# Mutating a minibinder against a Methanobrevibacter transcription factor

Target, a Methanobrevibacter transcription factor (possibly a single domain): MMELVNIVATVEMEKPFDLEELLVKLPNVEKAHFWVKAKIPPYNKYTAFYGSGKFLVTGAKSEDELNEVANNVVDYIQKYGIDNTIKNININNRVYMDQLDFEVDLEKLIVELTDYDASYEPEQFPGMNFKDKYDLTYLLFGSGKITITGVKSLEHFEEHVAEFKDLIREKSDI

Starting binder: MRRRRRFDFREFELLQEFFEKAVELFFDYFDKRNKDNGDDPDIDDVVPALNKFIVYALALFYLYYV

The two are predicted to dock like this:
């Protein structure tokens, strides 16, 4: 069964950030060379504030959690006197984990996928990289473990993953 | 036997700890690299690199620890 394990999102604020103001007013922040980084209670997820008025949220495992984390960041900066509000939340990527019910011989499999966008370079990475026609990327391992990325939209997502699994079963002669 | 659940509670906690550390290392690395190269990154430059890093880090965690 597919499991959502990570969301990366960009939160755009109505106003740009003054990074020096963040450093003066907020506790628990520090200056990097190009942004201000923070772990904001209670979620303590890594947050990076950019002068353009954007910050990144990573590590959320649901859209509800993403919204809670983003709103908490805004509440926190408002608590310390920074008047700003969310304009837009853009989900950049979702990462899913999944599992085939069979093991795969990747060296044999890659030979059967010559007509597909697939690569397997075990000296560099132990999994096969496969990009489907829906722009989803699959990292498939011999154990049958799969990591799926490029998931910006959930429209037909389960059907596309099922299509991938059917193809792998067919090409593995199972 | 029944199919194994993807993650039990303990595996989920380990994933969270791993992910938080990995993200910290990514941002420290990316910040230093951009400074050393004389780059002036914005968020649009960071997101593709971050996505790639996260996917590969999570895939390896899944392979070896789950």
């Amino acid at each position: 069964m597919m499991e959502l394990v990570n969301i990366v999102a960009t939160v755009e604020m109505e106003k740009p950030f003054d990074l020096e103001e963040l450093l003066v007013k907020l506790p628990n922040v520090e200056k990097a060379h190009f942004w201000v980084k923070a772990k904001i209670p209670p979620y303590n997820k890594y947050t990076a504030f950019y002068g353009s008025g954007k910050f990144l949220v990573t590590g959320a495992k649901s859209e509800d959690e993403l919204n809670e984390v983003a709103n908490n960041v805004v509440d926190y900066i408002q608590k310390y006197g920074i008047d700003n509000t969310i304009k837009n939340i853009n989900i950049n990527n979702r990462v899913y984990m999944d599992q085939l019910d069979f093991e795969v011989d990747l060296e044999k499999l890659i030979v059967e996928l010559t007509d597909y966008d697939a690569s397997y370079e075990p000296e560099q990475f132990p999994g096969m990289n496969f990009k489907d026609k829906y722009d989803l990327t699959y990292l498939l391992f011999g154990s049958g473990k799969i990591t799926i990325t490029g998931v910006k939209s959930l429209e037909h997502f389960e059907e596309h993953v099922a299509e991938f699994k059917d193809l792998i079963r067919e090409k593995s002669d199972i | 036997m029944r199919r194994r659940r993807r993650f039990d509670f303990r595996e989920f906690e380990l994933l969270q700890e791993f992910f938080e550390k990995a993200v910290e290392l990514f941002f420290d690395y990316f910040d230093k690299r951009n400074k050393d190269n004389g780059d002036d990154p914005d968020i649009d430059d960071v997101v593709p690199a971050l996505n790639k890093f996260i996917v590969y880090a999570l895939a390896l965690f899944y392979l070896y620890y789950v």

All structures and binding outcomes here were computed rather than measured.

## Design 1: arginine 6 to glutamate, alanine 59 to lysine, leucine 60 to glutamate, tyrosine 62 to glycine

Predicted affinity after these four binder mutations fell far below that of the starting sequence, the current lead. Arg6 had hydrogen-bonded to the target's Met1 backbone, while Ala59, Leu60 and Tyr62, in the second helix, had covered target Phe141, Phe125 and Met97, respectively. The variant could not be placed reliably, so the loss could not be traced to particular contacts.

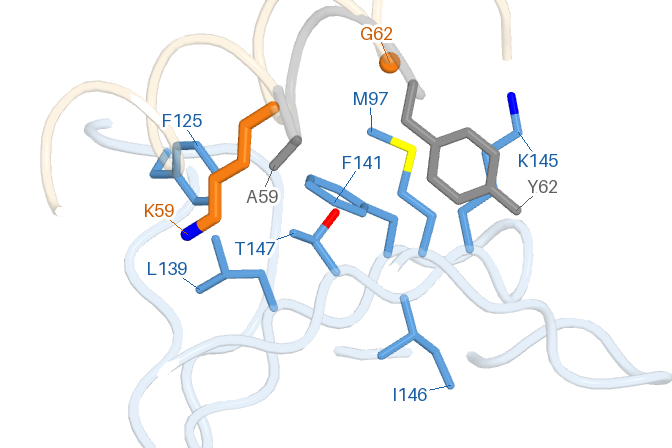
Tyrosine 62 to glycine and alanine 59 to lysine, overlaid on the earlier pose near target Met97 and Phe141, with old side chains gray, new ones orange and target residues blue. These views use one predicted model apiece and draw its polar contacts as dashes; the text goes by what most predictions agree on, which may be fewer bonds.

## Design 2: leucine 15 to methionine, aspartate 31 to proline, tyrosine 62 to leucine, valine 66 to arginine

This variant was predicted to perform far worse than the current lead. In the first helix, Asp31 had hydrogen-bonded to the backbone of target His33 and Phe34. Proline, which cannot make those bonds and tends to distort helices, held no lasting contact. Met15 left target Val5, and Leu62 kept only target Met97, although Arg66 settled against target Lys145.

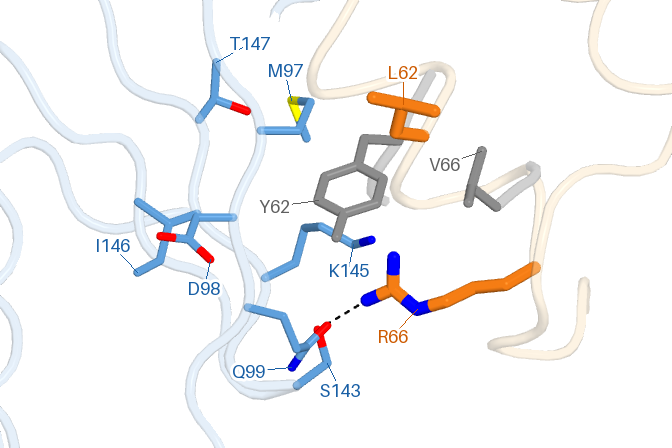
Tyrosine 62 to leucine and valine 66 to arginine, near target Met97, Asp98 and Lys145.

## Design 3: arginine 6 to asparagine, aspartate 31 to glutamate, asparagine 51 to threonine, alanine 59 to arginine

Modelled binding placed this design below the current lead. The binder shifted, with Asn6 losing the target's N-terminus and Thr51 losing target Asn93. Arg59 lay against target Phe125, away from the Phe141 and Thr147 that alanine had touched. Glu31 kept the backbone hydrogen bond to target His33 but not to Phe34, perhaps because it was too long for that loop.

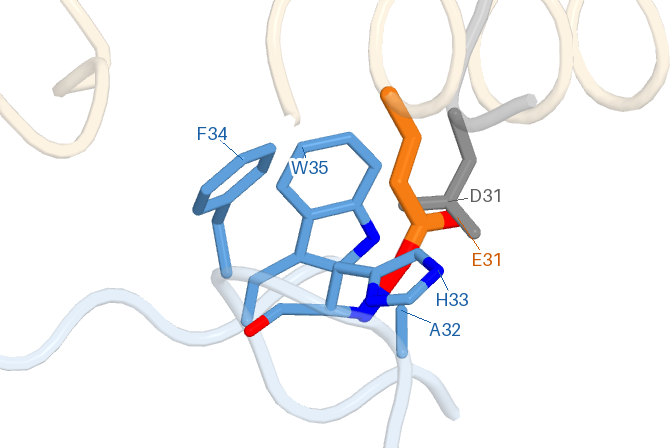
Aspartate 31 to glutamate, beside target Ala32, His33, Phe34 and Trp35.

## Design 4: lysine 35 to aspartate, aspartate 40 to methionine, proline 41 to asparagine, leucine 58 to isoleucine

Judged against the current lead, these mutations diminished predicted binding. Asp35 lost lysine's hydrogen bond to target His33 and its contact with Phe34. Met40 and Asn41 met that phenylalanine much as their predecessors had, and Ile58 added target Val5. Elsewhere, binder Asp28 lost its salt bridge to target Lys37, so a looser hold around the first helix's end may have contributed.

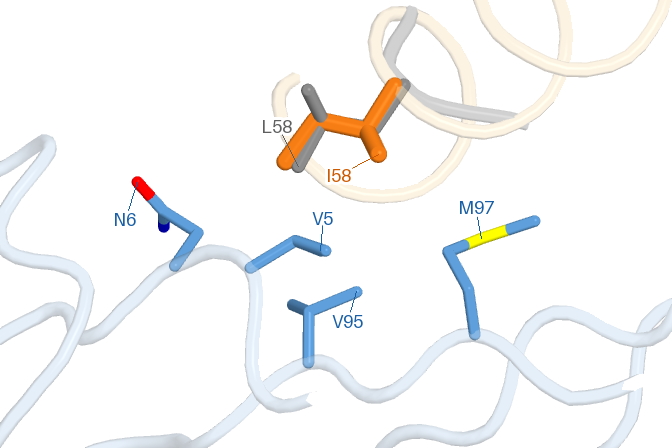
Leucine 58 to isoleucine, among target Val5, Asn6, Val95 and Met97.

## Design 5: phenylalanine 30 to tryptophan, proline 41 to methionine, isoleucine 43 to lysine, tyrosine 62 to glutamate

For predicted binding, this combination was strongly detrimental, and no dependable pose emerged. Phe30 and Pro41 had rested on target Trp35 and Phe34, and Ile43 among target Thr10, Tyr50, Lys54 and Leu56. Lysine there could have been repelled by Lys54, while Glu62 put a charge where a ring had covered target Met97. Neither explanation was tested alone.

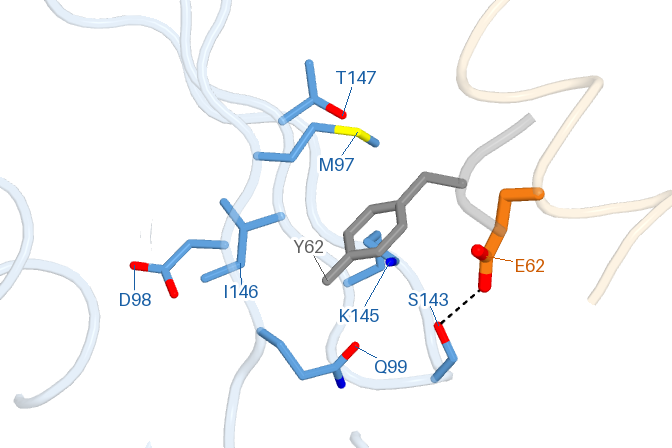
Tyrosine 62 to glutamate, near target Met97, Asp98 and Lys145.

## Design 6: glutamine 16 to alanine, lysine 35 to leucine, alanine 59 to lysine

Predicted affinity after these mutations was reduced. Ala16, like glutamine, was marginal to the interface, and Leu35 stayed against target His33 and Phe34 without lysine's hydrogen bond. Lys59 traded target Phe141 and Thr147 for Phe125 and Leu139. The binder moved, gaining a salt bridge from its Glu11 to target Lys145 but pulling its Phe19 off target Thr58 and Gly59.

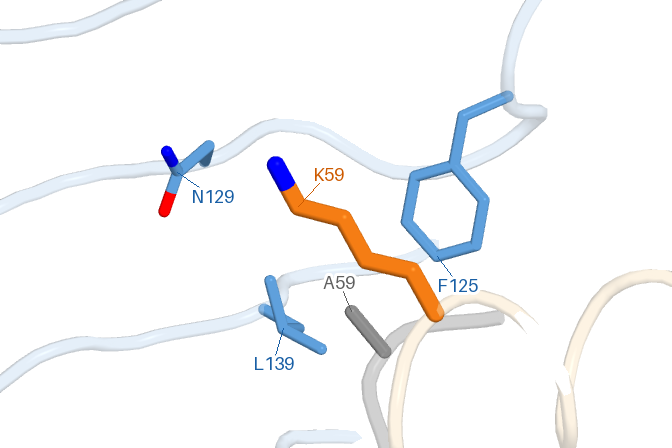
Alanine 59 to lysine near target Phe125, Asn129 and Leu139, with the old binder overlaid on the new pose.

## Design 7: arginine 3 to aspartate, valine 47 to isoleucine, tyrosine 56 to phenylalanine

In the prediction, this variant performed worse than the current lead. Without tyrosine's hydroxyl, Phe56 could not hydrogen-bond to target Asn129, and it also left target Phe125. Ile47 kept target Asn92 but lost Leu56, and Asp3 gave up a faint contact with target Gln99. The pose shifted too, blurring each mutation's share.

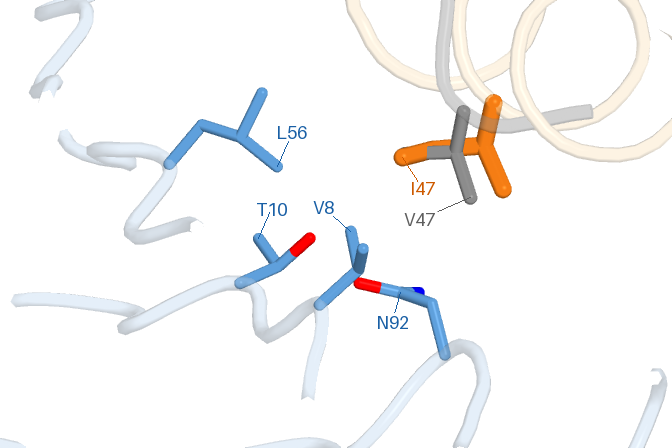
Valine 47 to isoleucine, near target Val8, Thr10, Leu56 and Asn92.

## Design 8: phenylalanine 7 to methionine, glutamate 24 to phenylalanine, aspartate 31 to threonine, leucine 63 to alanine

Modelled binding put this design far below the current lead. Thr31 lost aspartate's hydrogen bonds to the target's His33 loop. Phe24 reached target Trp35 and Ala48 but forfeited the salt bridge to target Lys39. Met7 came away from target Glu3, Val5 and Met97, and Ala63 kept only target Phe141. Losses at several separate sites probably added up.

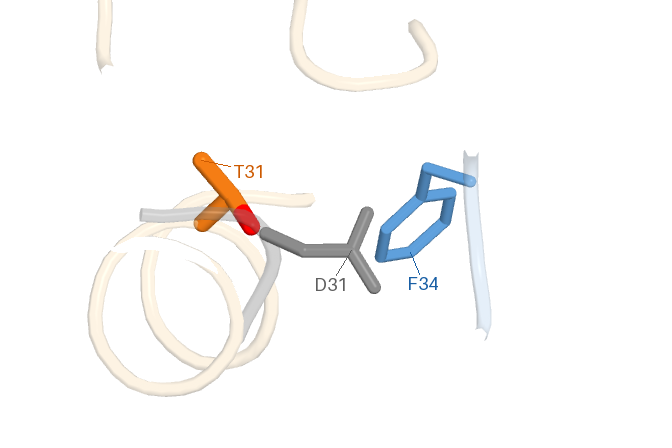
Aspartate 31 to threonine near target Phe34, with the old binder overlaid on the new pose.

## Design 9: phenylalanine 27 to methionine, lysine 35 to leucine, alanine 59 to lysine, valine 66 to asparagine

Judged against the current lead, these mutations improved predicted binding, and all four were carried forward. Flexible Met27 kept the ring's contacts with target Trp35, Tyr46 and Leu56, and Leu35 stayed on target His33 and Phe34. In a shifted pose, Lys59 lay along target Phe125 and Leu139 and hydrogen-bonded to Asn129. Asn66 made no persistent contact.

Design 6 had shared Leu35 and Lys59, so the difference lay in Met27, Asn66 or the retained Gln16. Methionine may have accommodated the shift more easily than a rigid ring.

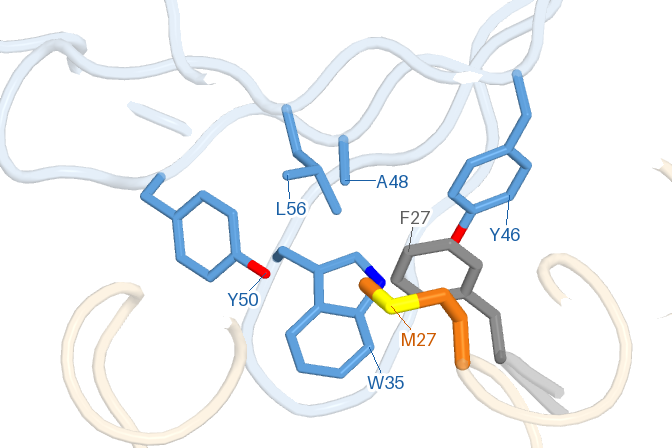
Phenylalanine 27 to methionine, against target Trp35, Tyr46 and Leu56.

## Design 10: phenylalanine 7 to arginine, aspartate 8 to tyrosine, glutamate 20 to aspartate, leucine 58 to serine

For predicted binding, this set was detrimental. Arg7 abandoned the target surface around Glu3 and Met97, though Tyr8 took over part of it. The shorter Asp20 kept the salt bridge to target Lys61 but lost the one to Lys45. Ser58 offered little to replace leucine's packing against target Val95, Thr147 and Thr149, probably leaving that strand surface poorly covered.

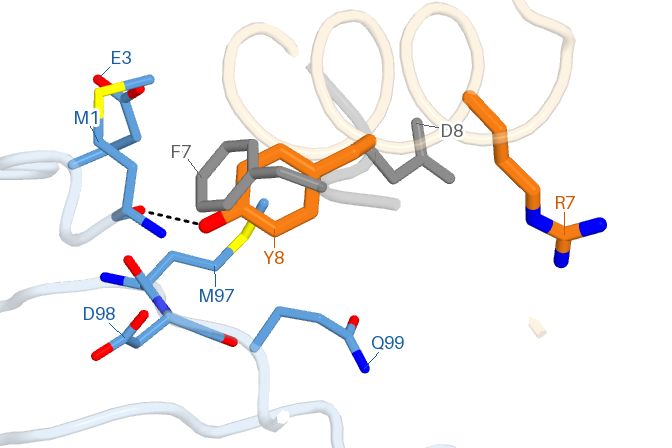
Aspartate 8 to tyrosine and phenylalanine 7 to arginine, near target Met1, Glu3, Met97 and Asp98.

## Design 11: phenylalanine 9 to valine, glutamate 11 to glutamine, isoleucine 54 to methionine

Predicted affinity after these mutations was reduced. The smaller Val9 no longer reached target Met1 and Glu3. Neutral Gln11 replaced the salt bridge to target Lys145 with a hydrogen bond and left target Met97. Met54 sat more firmly on target Val8 than isoleucine had, apparently without offsetting those losses.

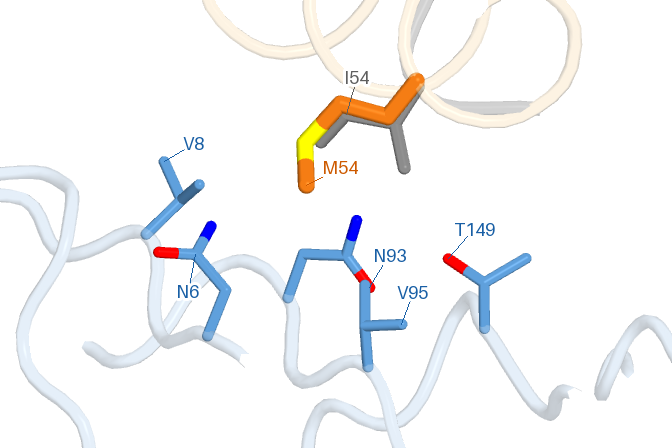
Isoleucine 54 to methionine, near target Val8, Asn93 and Val95.

## Design 12: glutamate 11 to tyrosine, leucine 35 to asparagine, aspartate 44 to threonine, tyrosine 62 to lysine

This variant was predicted to perform far worse than the current lead. Tyr11 kept target Met97 but lost the Lys145 salt bridge. Lys62 stayed on target Phe125 and Phe141, dropped the hydrogen bond to Thr147, and may have been repelled by Lys145. Asn35 gained a hydrogen bond to target His33, while Thr44 lost a slight contact with target Lys54.

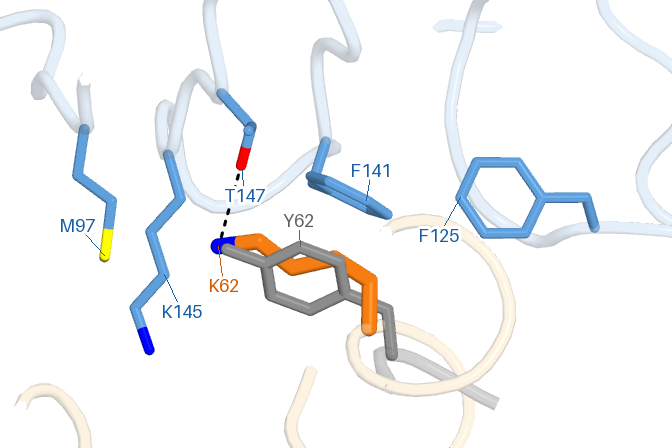
Tyrosine 62 to lysine, near target Phe125, Phe141, Lys145 and Thr147.

## Design 13: arginine 5 to glycine, asparagine 34 to alanine, tyrosine 62 to glycine

Modelled binding placed this design above the current lead, which it replaced. Gly5 released target Gln99 and Glu103, Ala34 stayed on target Phe34, and Gly62 only skimmed tyrosine's former site. Meanwhile, binder Asn66 reached target Phe141 and binder Phe30 met target Trp35, although Lys59 lost its hydrogen bond.

The contacts did not clearly explain the gain. Removing the ring may have let the helix end settle closer, and alanine favors helices. Gly62 had also appeared in design 1, suggesting that its effect depended on the surrounding sequence.

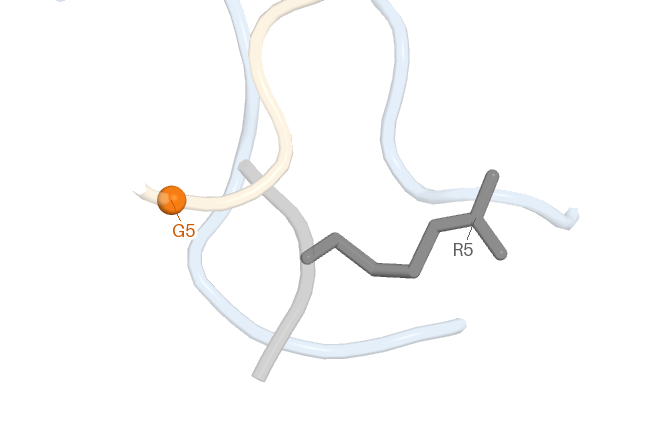
Arginine 5 to glycine, with the old binder overlaid on the new pose and no target residue near enough to show.

## Design 14: aspartate 31 to glutamate, aspartate 40 to arginine, valine 46 to lysine, glycine 62 to serine

Judged against the current lead, these mutations sharply diminished predicted binding. As in design 3, Glu31 lost the backbone hydrogen bond to target Phe34. Arg40 gained packing on that residue, Lys46 added target Trp35 to Tyr50, and Ser62 leaned on target Phe125 and Phe141. These additions may have crowded the interface, since distant binder Phe9 left target Met1 and Glu3.

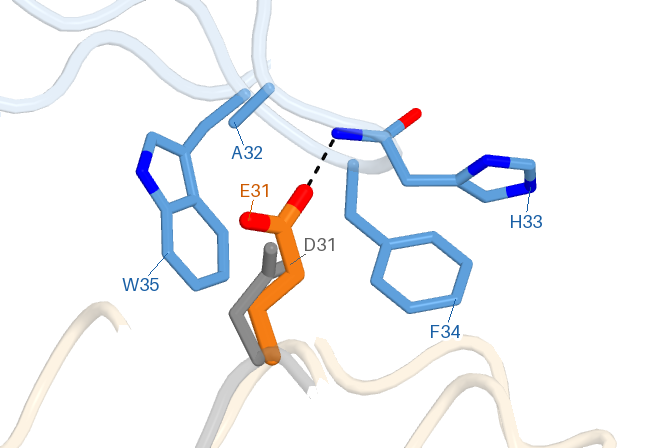
Aspartate 31 to glutamate, next to target Ala32, His33, Phe34 and Trp35.

## Design 15: phenylalanine 7 to isoleucine, glutamine 16 to alanine, phenylalanine 19 to leucine, valine 23 to isoleucine

For predicted binding, this combination was beneficial, and it became the current lead. Ile7 kept target Glu3, Met97 and Asp98, Leu19 kept target Asn6 and Val95, and Ile23 stayed on target Thr58. Ala16 largely withdrew from target Val5 and Lys61, while binder Phe12 and Glu20 engaged that lysine and binder Leu15 reached target Met97. Smaller side chains may have seated the first helix better, though no mutation was isolated.

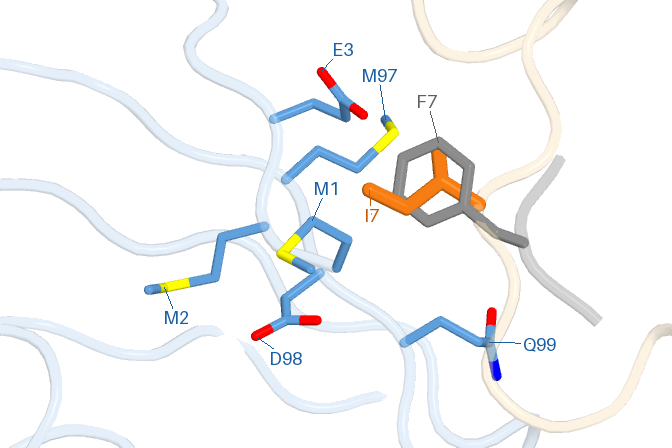
Phenylalanine 7 to isoleucine, near target Met2, Glu3, Met97 and Asp98.

## Design 16: arginine 4 to histidine, arginine 6 to serine, glutamate 20 to tyrosine, asparagine 66 to tryptophan

Predicted affinity after these mutations was essentially unchanged, and they were not kept. His4 lost the hydrogen bond to target Asp101, and Ser6 remained peripheral. Tyr20 exchanged salt bridges to target Lys45 and Lys61 for backbone hydrogen bonds to Asn44 and Tyr46. Trp66 lost its hydrogen bond to target Lys145 but added packing on Met97 and Thr147. Gains and losses plausibly cancelled.

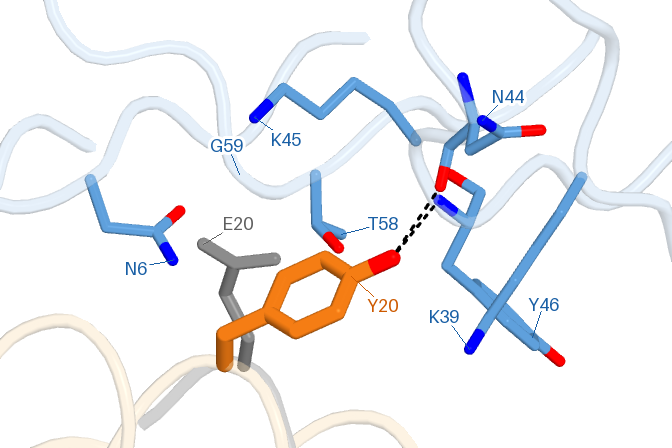
Glutamate 20 to tyrosine, near target Asn44, Lys45, Tyr46 and Gly59.

## Design 17: arginine 4 to proline, glutamate 13 to arginine, aspartate 39 to lysine, valine 46 to serine

This variant was predicted to perform on par with the current lead, which stayed in place. Pro4 lost the hydrogen bond to target Asp101, while Ser46 replaced packing on target Tyr50 with a hydrogen bond. The charge reversals at binder positions 13 and 39 probably mattered little, because neither had much contact with the target.

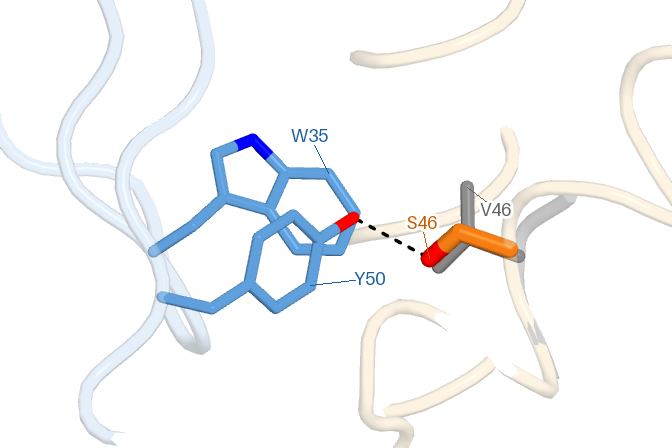
Valine 46 to serine, near target Trp35 and Tyr50.

## What the predictions favored

Design 15 was the best overall, combining its mutations with those of designs 9 and 13. It had a confidently modelled interface and far better predicted binding than the start.

Final binder: MRRRGRIDFREFELLAEFLEKAIELFMDYFDKRALDNGDDPDIDDVVPALNKFIVYALKLFGLYYN

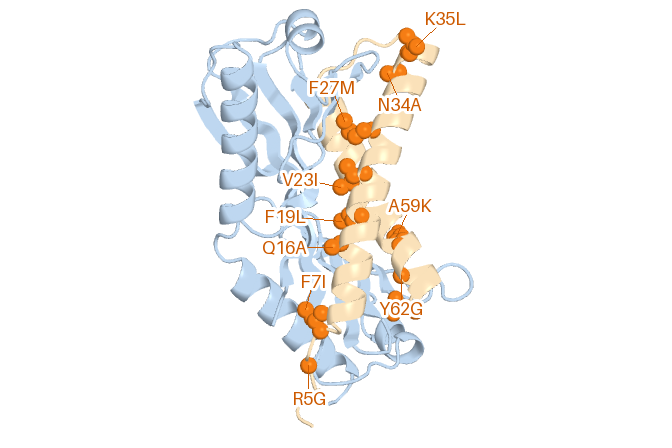
The final complex, with the target pale blue, the binder pale orange and side chains that differ from the start as orange spheres.

The predictions favored two helices laying nonpolar side chains across the target's strands. Binder Ile7, Phe12 and Leu15 gathered around target Met97, Leu19 and Leu58 covered target Val95, and Met27 and Ile43 covered target Leu56. Aliphatic residues served well at binder positions 7, 19 and 27, where the start had rings.

Acidic binder residues met the target's lysines: Glu11 with Lys145, Glu20 with Lys45 and Lys61, Glu24 with Lys39, and Asp28 with Lys37. The short Asp31 held the backbone of target His33 and Phe34, and every design replacing it or Glu11 fared worse. Near target Phe125 and Phe141, the favored arrangement was a long Lys59, no side chain at binder position 62, and Asn66 bonding to target Lys145. Binder positions 4, 13 and 39 appeared tolerant.

The predictions disfavored designs with charged or small polar residues at nonpolar binder positions 7, 43 and 58, or with a charge at 62. Because mutations always came in groups, these preferences remained inferences about combinations.